# Edits to a nanobody against an Hpt domain protein

The target was an Hpt domain protein from Comamonadaceae.

Target sequence: MSQTPQPIYLSIERAMEFIGDANGVLSLLKTLQQTLSDDLPRLQELLDKGEVYAANRILHQLKGFTPVFCVDSLVELVVQVEGMSKHAEASELRTAYAQLSPQLEALRQEVLDHLSRHSAA

Starting nanobody sequence: ELQLVESGGGLVQAGGSLTVSCAASGFTGDFVFTGWSRQAPGKERELVAAIVEYLPDKYADTVKGRFTISRDNAKNTLYLQMNSLKPEDTAMYYCAKHRYRRSKFYSYWGQGTQVTVSG

Backbone model:
């Protein structure tokens, strides 16, 4: 029986396909964990303030790296919201991000859980 | 279509330095992952260094402090500067670029360049 839940959004299989070794995957996941921990609260704050351009910059970063680590459904939603952020008004973007935000937070937790299971030090 | 060609490999003494290059030709687009991997005989391929957009550059623990990845976007060329080389660094070195478009991944690999480090 599984002792831990399987990730819904994180894809270790995809990361292994690109990176090619388990230690490389763990190293990049440590960076991803820190990046998500810093950027997700900041992104929410920017959207609450109506700072669409600055929010687009963070969404663009997410679009750049999530394909390496994430299942297609999450990547596609990131791409959709990032594309929208180029021309949407702040209220419209906040509504779209409300669909994405729970998935990104779940991803952040899944990365933490994976690292805790594979931490040697 | 994208083609990647590695060059700059060769025979070098332990402690020496070498730069390998990867020239890209053909269509260029937004890539999500660009990097160097290596494969020694009888071993699995391993990531050596990577540029993932908007993340700090990444290195295998076995090469940290000795190898530097860089790129020259004007020349569509990826570099790996290898210093303080060890016999354990002997391998075929491959560059790769990966893109994500319309819910599909596209991966492009070069044919590799051999680096041989003798003691």
């Amino acid at each position: 029986m599984s002792q831990t839940p399987q990730p819904i959004y994180l894809s270790i299989e995809r990361a292994m396909e690109f990176i090619g070794d388990a230690n490389g995957v763990l190293s990049l996941l440590k960076t991803l964990q820190q990046t998500l921990s810093d950027d997700l609260p900041r992104l929410q704050e920017l959207l609450d303030k109506g700072e669409v351009y600055a929010a687009n910059r963070i969404l663009h970063q997410l679009k750049g790296f999530t394909p390496v680590f994430c299942v297609d459904s999450l990547v596609e939603l990131v791409v959709q919201v990032e594309g929208m952020s180029k021309h949407a008004e702040a209220s419209e973007l906040r509504t779209a991000y409300a669909q994405l935000s729970p998935q990104l937070e779940a991803l952040r937790q899944e990365v933490l859980d994976h690292l805790s299971r594979h931490s040697a030090a | 279509e994208l083609q990647l060609v590695e060059s700059g490999g060769g025979l070098v003494q332990a402690g020496g330095s070498l730069t390998v290059s990867c020239a890209a030709s053909g269509f260029t687009g937004d890539f999500v992952f660009t990097g160097w991997s290596r494969q020694a005989p009888g071993k699995e391929r391993e990531l050596v260094a990577a540029i993932v957009e908007y993340l700090p550059d990444k290195y295998a623990d076995t090469v940290k402090g000795r190898f530097t990845i860089s790129r020259d976007n004007a020349k569509n060329t990826l570099y790996l500067q290898m210093n303080s080389l060890k016999p354990e660094d002997t391998a075929m070195y491959y560059c790769a670029k990966h893109r994500y478009r319309r819910s599909k991944f596209y991966s492009y690999w070069g044919q590799g360049t051999q680096v041989t480090v003798s003691g």

All structures and outcomes below were predicted by a model, not measured, and real binding may differ.

## Valine 32 to tryptophan, tyrosine 100 to asparagine

The first mutant changed the binder's Val32 in CDR1, which lay against target Pro67 and Val68, and Tyr100 in CDR3, which touched target Pro67 and Val75. The predicted effect of the pair was weaker binding, and the starting design was kept.

The mutant could not be placed on the target with confidence. Tryptophan may have been too bulky, or asparagine too small and polar to replace an aromatic ring.

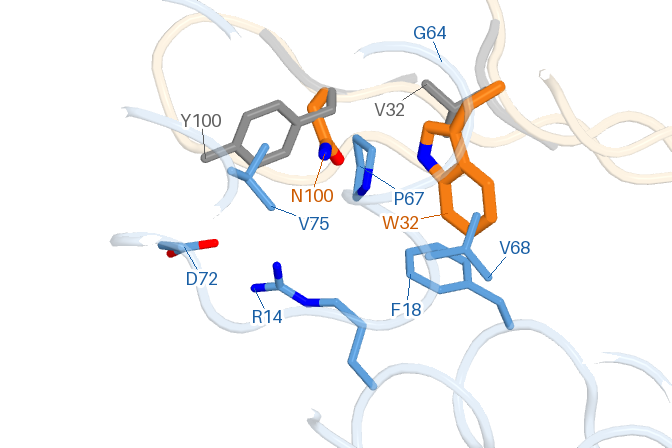
Valine 32 to tryptophan and tyrosine 100 to asparagine, overlaid on the earlier pose near target Pro67, Val68 and Val75, with old side chains gray, new ones orange and target residues blue. Throughout, dashed lines are the polar contacts of just the one model drawn; the text follows the consensus of the predictions, so the two can differ.

## Lysine 58 to serine

Lys58 in CDR2 rested against target Leu28 and hydrogen-bonded to target Thr31. With serine in its place, predicted affinity rose sharply, and this mutant became the best design so far.

Serine kept both interactions. Binder Leu55 gained contact with target Phe69, while binder Phe33 drew back from target Ile19. The shorter side chain probably let CDR2 settle more comfortably against the target's helices.

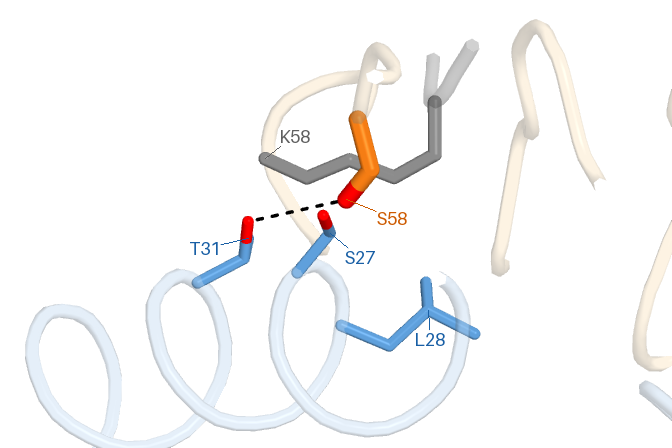
Lysine 58 to serine beside target Ser27, Leu28 and Thr31.

## Leucine 55 to glutamate

Leu55 in CDR2 sat among target Thr31, Thr35, Phe65 and Phe69. The glutamate mutant was predicted to bind far less well than the best design so far and was dropped.

No reliable binding arrangement emerged. A likely reason is that burying a carboxylate against phenylalanine rings strips away its water without offering a compensating charge.

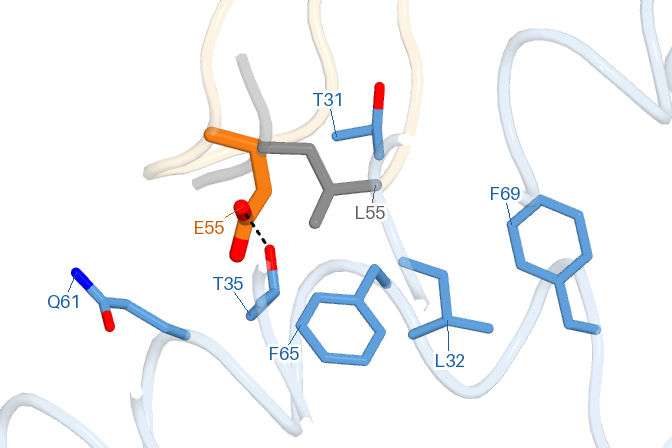
Leucine 55 to glutamate among target Thr31, Thr35, Phe65 and Phe69.

## Valine 52 to tryptophan, phenylalanine 105 to arginine

Val52 in CDR2 touched target Phe65, and Phe105 in CDR3 lay against target Arg14, Phe18 and Pro67. With both replaced, the modelled complex seemed much more loosely bound, and the mutant was set aside.

Trp52 reached target Leu28, Phe65 and Val68. Arg105 sat near the like charge of target Arg14, but formed a salt bridge with target Asp72 and hydrogen bonds to the target backbone at Pro67 and Cys70. Binder Val32 lost target Val68, and binder Tyr54 lost its hydrogen bond to target His60 and its contact with Gly64. The large indole may have displaced these neighbors, though this mutant alone could not assign the blame.

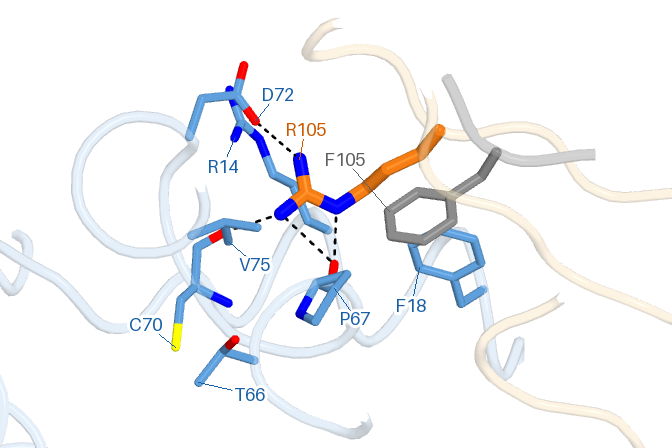
Phenylalanine 105 to arginine near target Arg14, Phe18, Pro67 and Asp72.

## Phenylalanine 33 to methionine, serine 103 to arginine

Phe33 in CDR1 only grazed target Ile19 and Leu28, and Ser103 in CDR3 scarcely reached target Asp72 and Glu76. In the prediction, the two edits seemed to help binding, and both were carried forward.

Met33 fitted against target Ile19, Leu28 and Val68, while Arg103 lay along target Asp72 and formed a salt bridge with Glu76. Flexible methionine can follow a nonpolar surface that a rigid ring cannot, and arginine complements an acidic patch. Either edit, or both, could have supplied the gain.

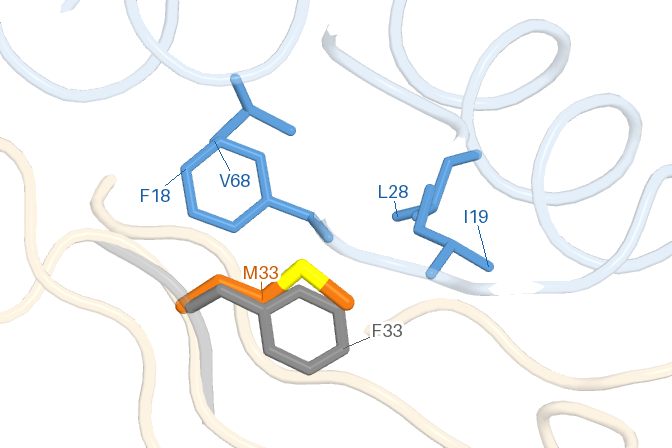
Phenylalanine 33 to methionine near target Phe18, Ile19, Leu28 and Val68.

## Arginine 103 to asparagine

This edit removed the CDR3 arginine that touched target Asp72 and paired with target Glu76. Its expected effect was binding neither stronger nor weaker, so arginine stayed.

Asn103 still touched Asp72 and made a hydrogen bond to Glu76. A neutral polar contact apparently served about as well as the salt bridge.

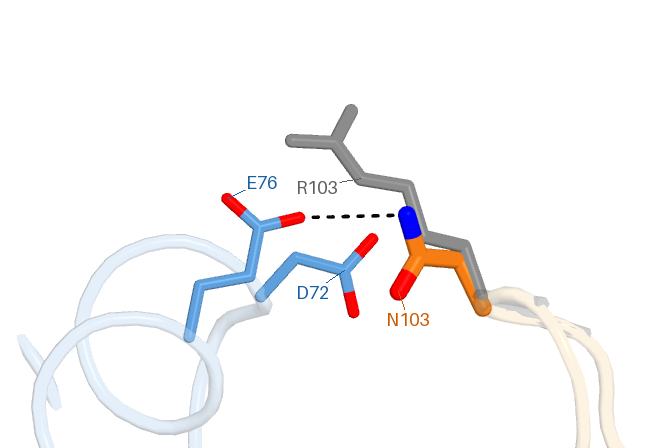
Arginine 103 to asparagine beside target Asp72 and Glu76.

## Phenylalanine 105 to arginine

Phe105, the CDR3 ring against target Arg14, Phe18 and Pro67, was now changed on its own. Under this edit, computed affinity went up, and the mutant became the best design so far.

Arg105 lay against target Arg14, Glu17 and Phe18 and formed a salt bridge with target Asp72. That pairing seemingly outweighed both the nearby positive charge of Arg14 and a lost hydrogen bond between binder Ser58 and target Thr31. The result pointed to tryptophan 52 as the trouble in the earlier double mutant, although the surrounding design had changed since.

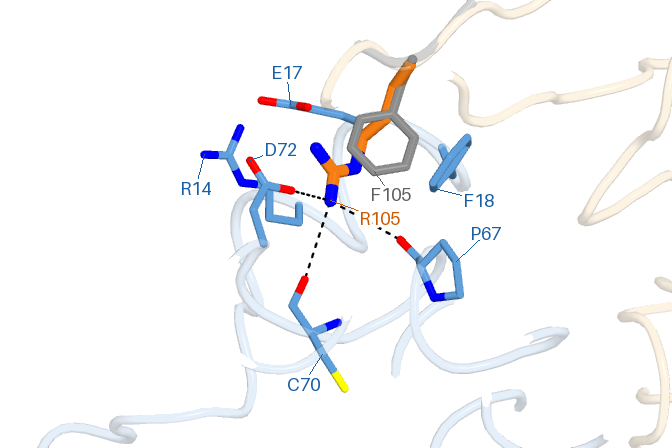
Phenylalanine 105 to arginine among target Arg14, Glu17, Phe18 and Asp72.

## Glutamate 53 to serine

Glu53 in CDR2 made only glancing contact with target Gly64 and Phe65. The serine mutant fell short of the best design so far in predicted binding and was not kept.

Ser53 settled against Gly64, and binder Arg103 moved against target Glu76. However, binder Leu47 lost target Leu28, and binder Leu55 lost target Leu32. These scattered shifts did not clearly explain the decline.

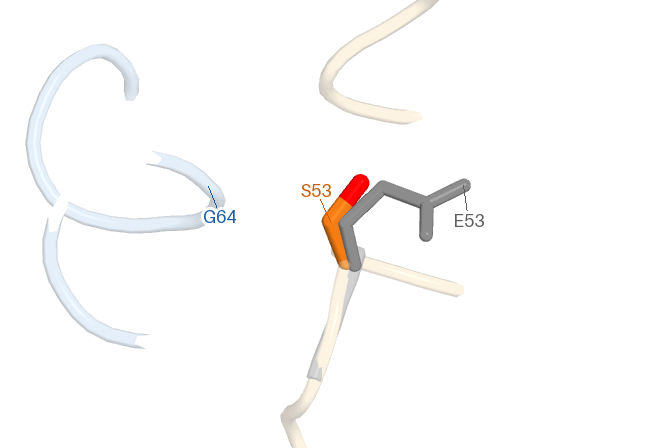
Glutamate 53 to serine beside target Gly64.

## Serine 58 to phenylalanine, histidine 98 to tryptophan

Ser58 in CDR2 hydrogen-bonded to the backbone of target Ser27 and touched Leu28, while His98 in CDR3 rested on target Phe18. With both enlarged, the predicted complex seemed far more loosely bound, and neither edit was kept.

Phe58 covered target Gly24, Ser27 and Leu28 without the hydrogen bond, and Trp98 added a hydrogen bond to the backbone of Phe18. Binder Val52, Leu55 and Arg105 lost contact with target Phe65, Leu32 and Glu17, respectively. Added bulk at either site may have propped the surfaces apart.

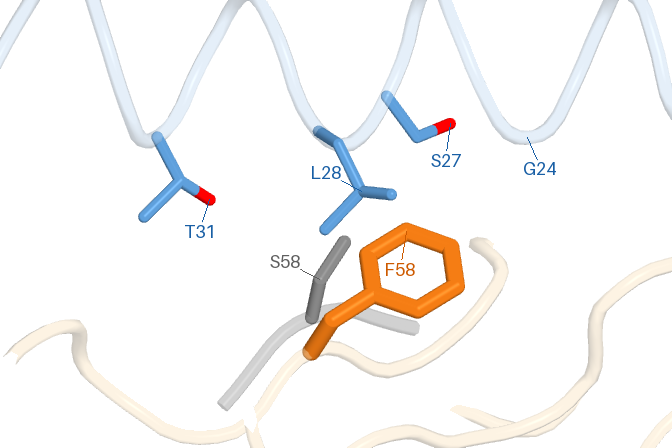
Serine 58 to phenylalanine near target Gly24, Ser27, Leu28 and Thr31.

## Tyrosine 54 to valine, serine 58 to aspartate

In CDR2, Tyr54 lay across target His60, Gln61 and Gly64 and hydrogen-bonded to His60, while Ser58 met target Ser27 and Leu28. As modelled, the two edits seemed to hurt binding badly, and they were discarded.

Val54 retained only Gln61. Asp58 hydrogen-bonded to target Ser27 and Thr31, but binder Leu55 came away from target Thr31, Leu32 and Phe69. Losing the ring and placing a charge beside a leucine were both plausible costs.

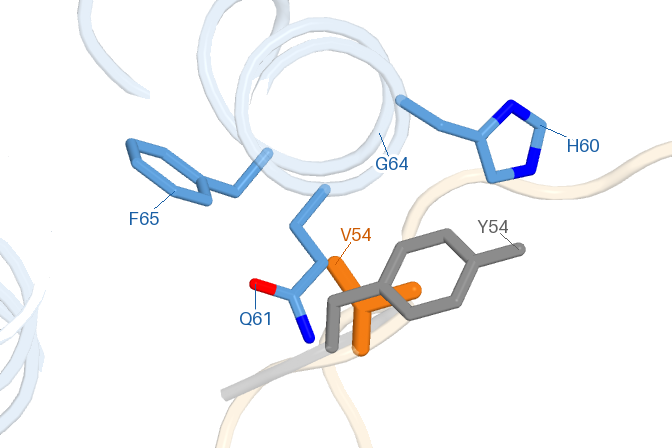
Tyrosine 54 to valine near target His60, Gln61, Gly64 and Phe65.

## Alanine 50 to isoleucine

Ala50 in CDR2 just brushed target Leu28. The predicted effect of isoleucine was much weaker binding, so alanine remained.

Ile50 made no better contact with Leu28, and binder Met33 and Leu47 both lost their hold on that residue. Binder Leu55 also left target Thr31, although Met33 gained target Phe18 and binder Ser58 regained its hydrogen bond to Thr31. The branched side chain probably crowded its neighbors: light contact with the target need not mean spare room.

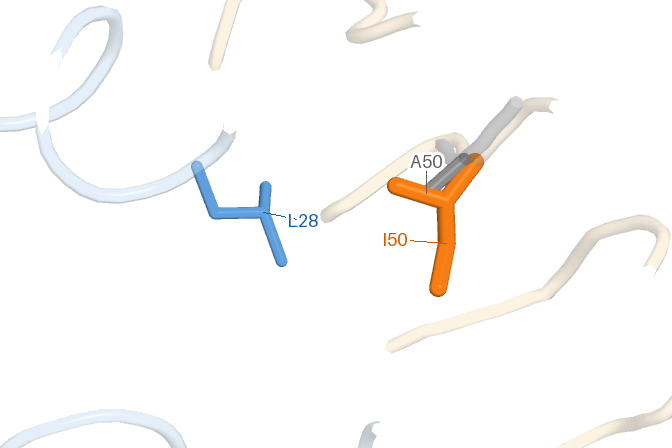
Alanine 50 to isoleucine beside target Leu28.

## Glutamate 53 to arginine

This edit reversed the charge of Glu53, the CDR2 residue skimming target Gly64 and Phe65. Predicted affinity held steady, and glutamate was retained.

Arg53 rested on Gly64, binder Ser58 hydrogen-bonded to target Thr31, and binder Leu55 lost target Leu32. Since arginine was tolerated and serine was not, length may have mattered more than charge here.

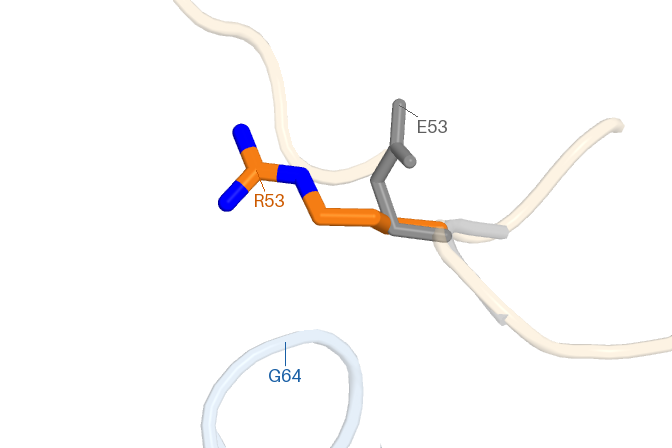
Glutamate 53 to arginine beside target Gly64.

## Glutamate 53 to serine, arginine 103 to glycine

Glu53 in CDR2 lightly touched target Gly64 and Phe65, and Arg103 in CDR3 engaged target Asp72 and Glu76. The mutant with both shortened was predicted to bind less well than the best design so far and was dropped.

Ser53 again met Gly64, while Gly103 hardly reached target Arg14 and Asp72. Binder Leu55 lost target Leu32, and binder Arg105 lost target Glu17. Serine 53 alone had caused a similar decline, so no clear cost could be assigned to glycine.

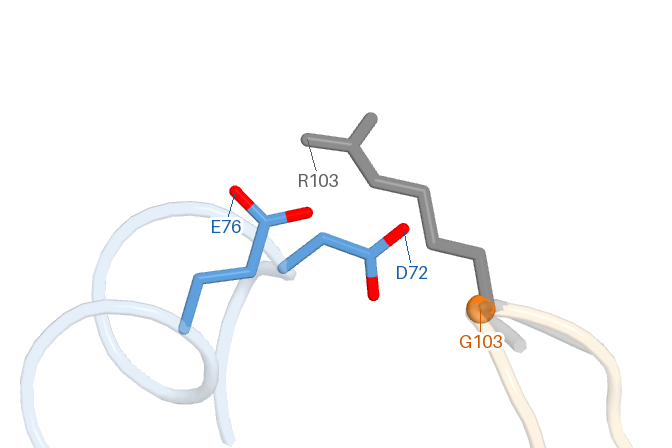
Arginine 103 to glycine near target Asp72 and Glu76.

## Histidine 98 to tyrosine

His98 in CDR3 leaned on target Phe18. With tyrosine there, the modelled complex seemed just as tightly bound, and histidine stayed.

Tyr98 kept that contact and hydrogen-bonded to the backbone of Phe18, while binder Leu55 lost target Thr31. Gain and loss may have cancelled. Tolerance of a larger ring hinted that phenylalanine 58 had been the costlier partner of tryptophan 98, though tryptophan is bulkier still.

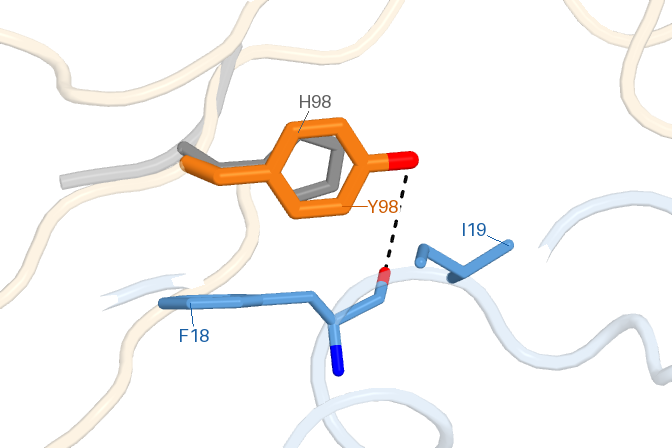
Histidine 98 to tyrosine beside target Phe18 and Ile19.

## Arginine 103 to histidine

Arg103 in CDR3 touched target Asp72 and formed a salt bridge with target Glu76. In the prediction, histidine seemed neutral for binding, and it was not adopted.

His103 lay against both acidic residues and hydrogen-bonded to Glu76. As with asparagine, this suggested that a full positive charge was unnecessary.

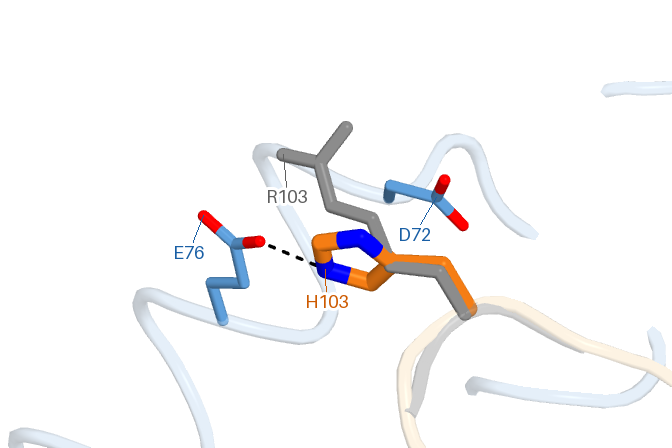
Arginine 103 to histidine beside target Asp72 and Glu76.

## Valine 52 to leucine, serine 58 to methionine

Both edits enlarged CDR2 residues: Val52, which touched target Phe65, and Ser58, which met target Ser27 and Leu28. Their expected effect was far weaker binding, and neither was kept.

Leu52 traded Phe65 for target Leu28, Val68 and Phe69. Met58 touched Ser27 and Leu28 but made no hydrogen bond. Binder Met33 and Leu47 lost Leu28, and Leu47 also lost its backbone hydrogen bond to target Asp21. Crowding around Leu28 was a likely cause, though the two edits could not be separated.

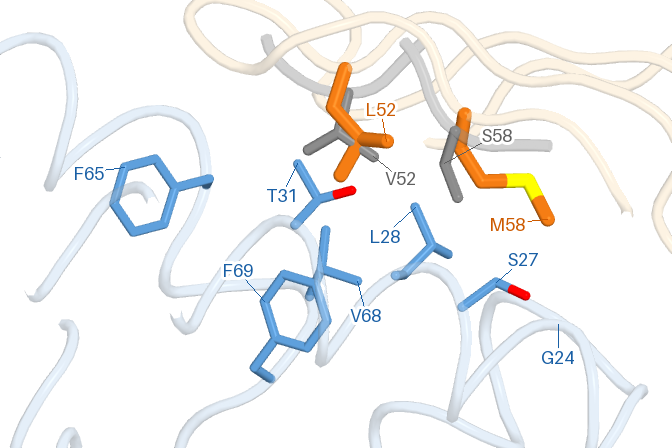
Valine 52 to leucine and serine 58 to methionine near target Ser27, Leu28, Phe65, Val68 and Phe69.

## Proline 56 to asparagine

Pro56 in CDR2 sat against target Thr31. Under this edit, computed affinity was about unchanged, and proline remained.

Asn56 only grazed Thr31. Binder Leu47 and Leu55 lost target Leu28 and Leu32, respectively, while binder Arg103 drew against target Glu76. The same shifts had accompanied the decline with serine 53, so they were probably not decisive in themselves, and the proline ring appeared dispensable.

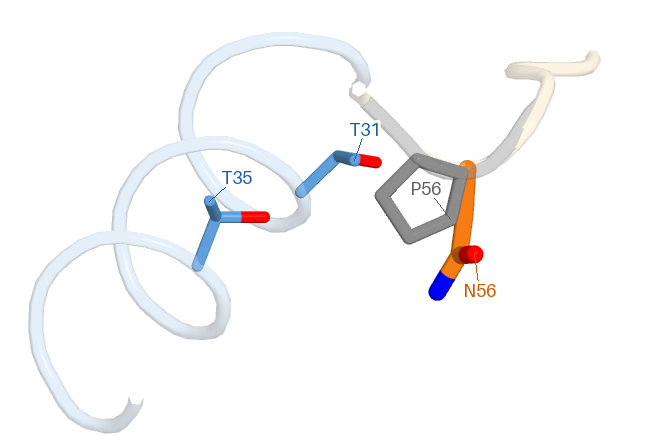
Proline 56 to asparagine near target Thr31 and Thr35.

## Valine 32 to tyrosine

Val32 in CDR1 nestled among target Phe18, Pro67 and Val68. The tyrosine mutant fell far behind the best design so far in predicted binding and was set aside.

Tyr32 touched the same residues, and binder Arg103 gained contact with target Glu76. However, binder Met33 lost target Leu28, Leu55 lost target Leu32, and Tyr100 lost a hydrogen bond to target Asp72. The site probably had too little room for a ring, consistent with the earlier mutant carrying tryptophan 32.

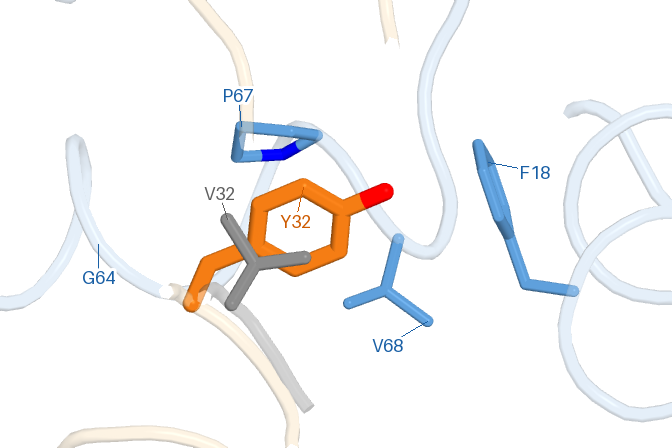
Valine 32 to tyrosine among target Phe18, Gly64, Pro67 and Val68.

## Aspartate 57 to threonine, arginine 105 to glutamine

Asp57 in CDR2 scarcely met target Thr31, while Arg105 in CDR3 touched target Arg14, Glu17 and Phe18 and paired with Asp72. With both edits, the predicted complex seemed about as tightly bound, and neither was adopted.

Thr57 made no consistent target contact. Gln105 lay against Glu17 and Phe18 and hydrogen-bonded to the backbone of Glu17. That bond, with relief from repulsion by Arg14, may have offset the lost salt bridge, although a contribution from threonine could not be excluded.

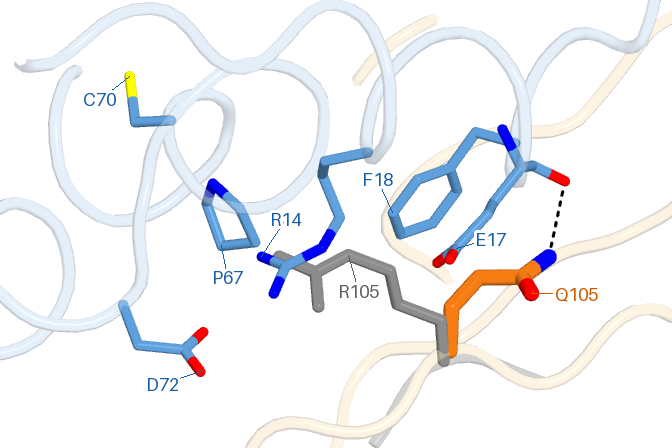
Arginine 105 to glutamine near target Arg14, Glu17, Phe18 and Asp72.

## The final design and what the predictions favored

The best design overall carried lysine 58 to serine, phenylalanine 33 to methionine, serine 103 to arginine and phenylalanine 105 to arginine. It was predicted to bind far better than the start, and its interface was modelled with confidence.

Final sequence: ELQLVESGGGLVQAGGSLTVSCAASGFTGDFVMTGWSRQAPGKERELVAAIVEYLPDSYADTVKGRFTISRDNAKNTLYLQMNSLKPEDTAMYYCAKHRYRRRKRYSYWGQGTQVTVSG

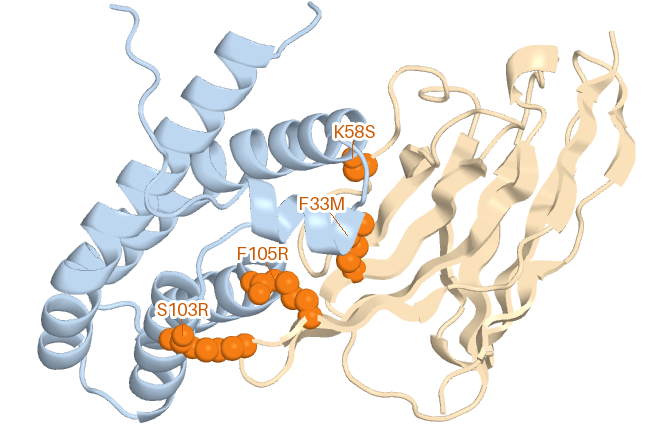
The whole final complex, with the target pale blue, the binder pale orange and side chains that differ from the start as orange spheres.

The predictions favored modestly sized nonpolar side chains against the target's hydrophobic surface of Phe18, Ile19, Leu28, Phe65, Val68 and Phe69. On the binder, these were compact valines at 32 and 52, flexible methionine at 33 and leucine at 55, with small residues at 50 and 58. Binder rings at 54, 98 and 100 met target His60, Phe18 and Pro67, respectively. In the framework, Leu47 touched target Ile19, Gly24 and Leu28, and Asp61 formed a salt bridge with target Lys30.

Toward the target's acidic Glu17, Asp72 and Glu76, the predictions favored polar CDR3 side chains, not necessarily charged ones. Arginine, asparagine and histidine all served at 103, and arginine or, in a double mutant, glutamine served at 105.

The clearest things to avoid in the binder were a negative charge at 55, added bulk at 32 or 50, and serine at 53. Larger residues at 52 and 58 and loss of the tyrosines at 54 and 100 were also disfavored, though that evidence came mostly from paired edits. Overall, the modelled target preferred side chains that fitted without displacing their neighbors.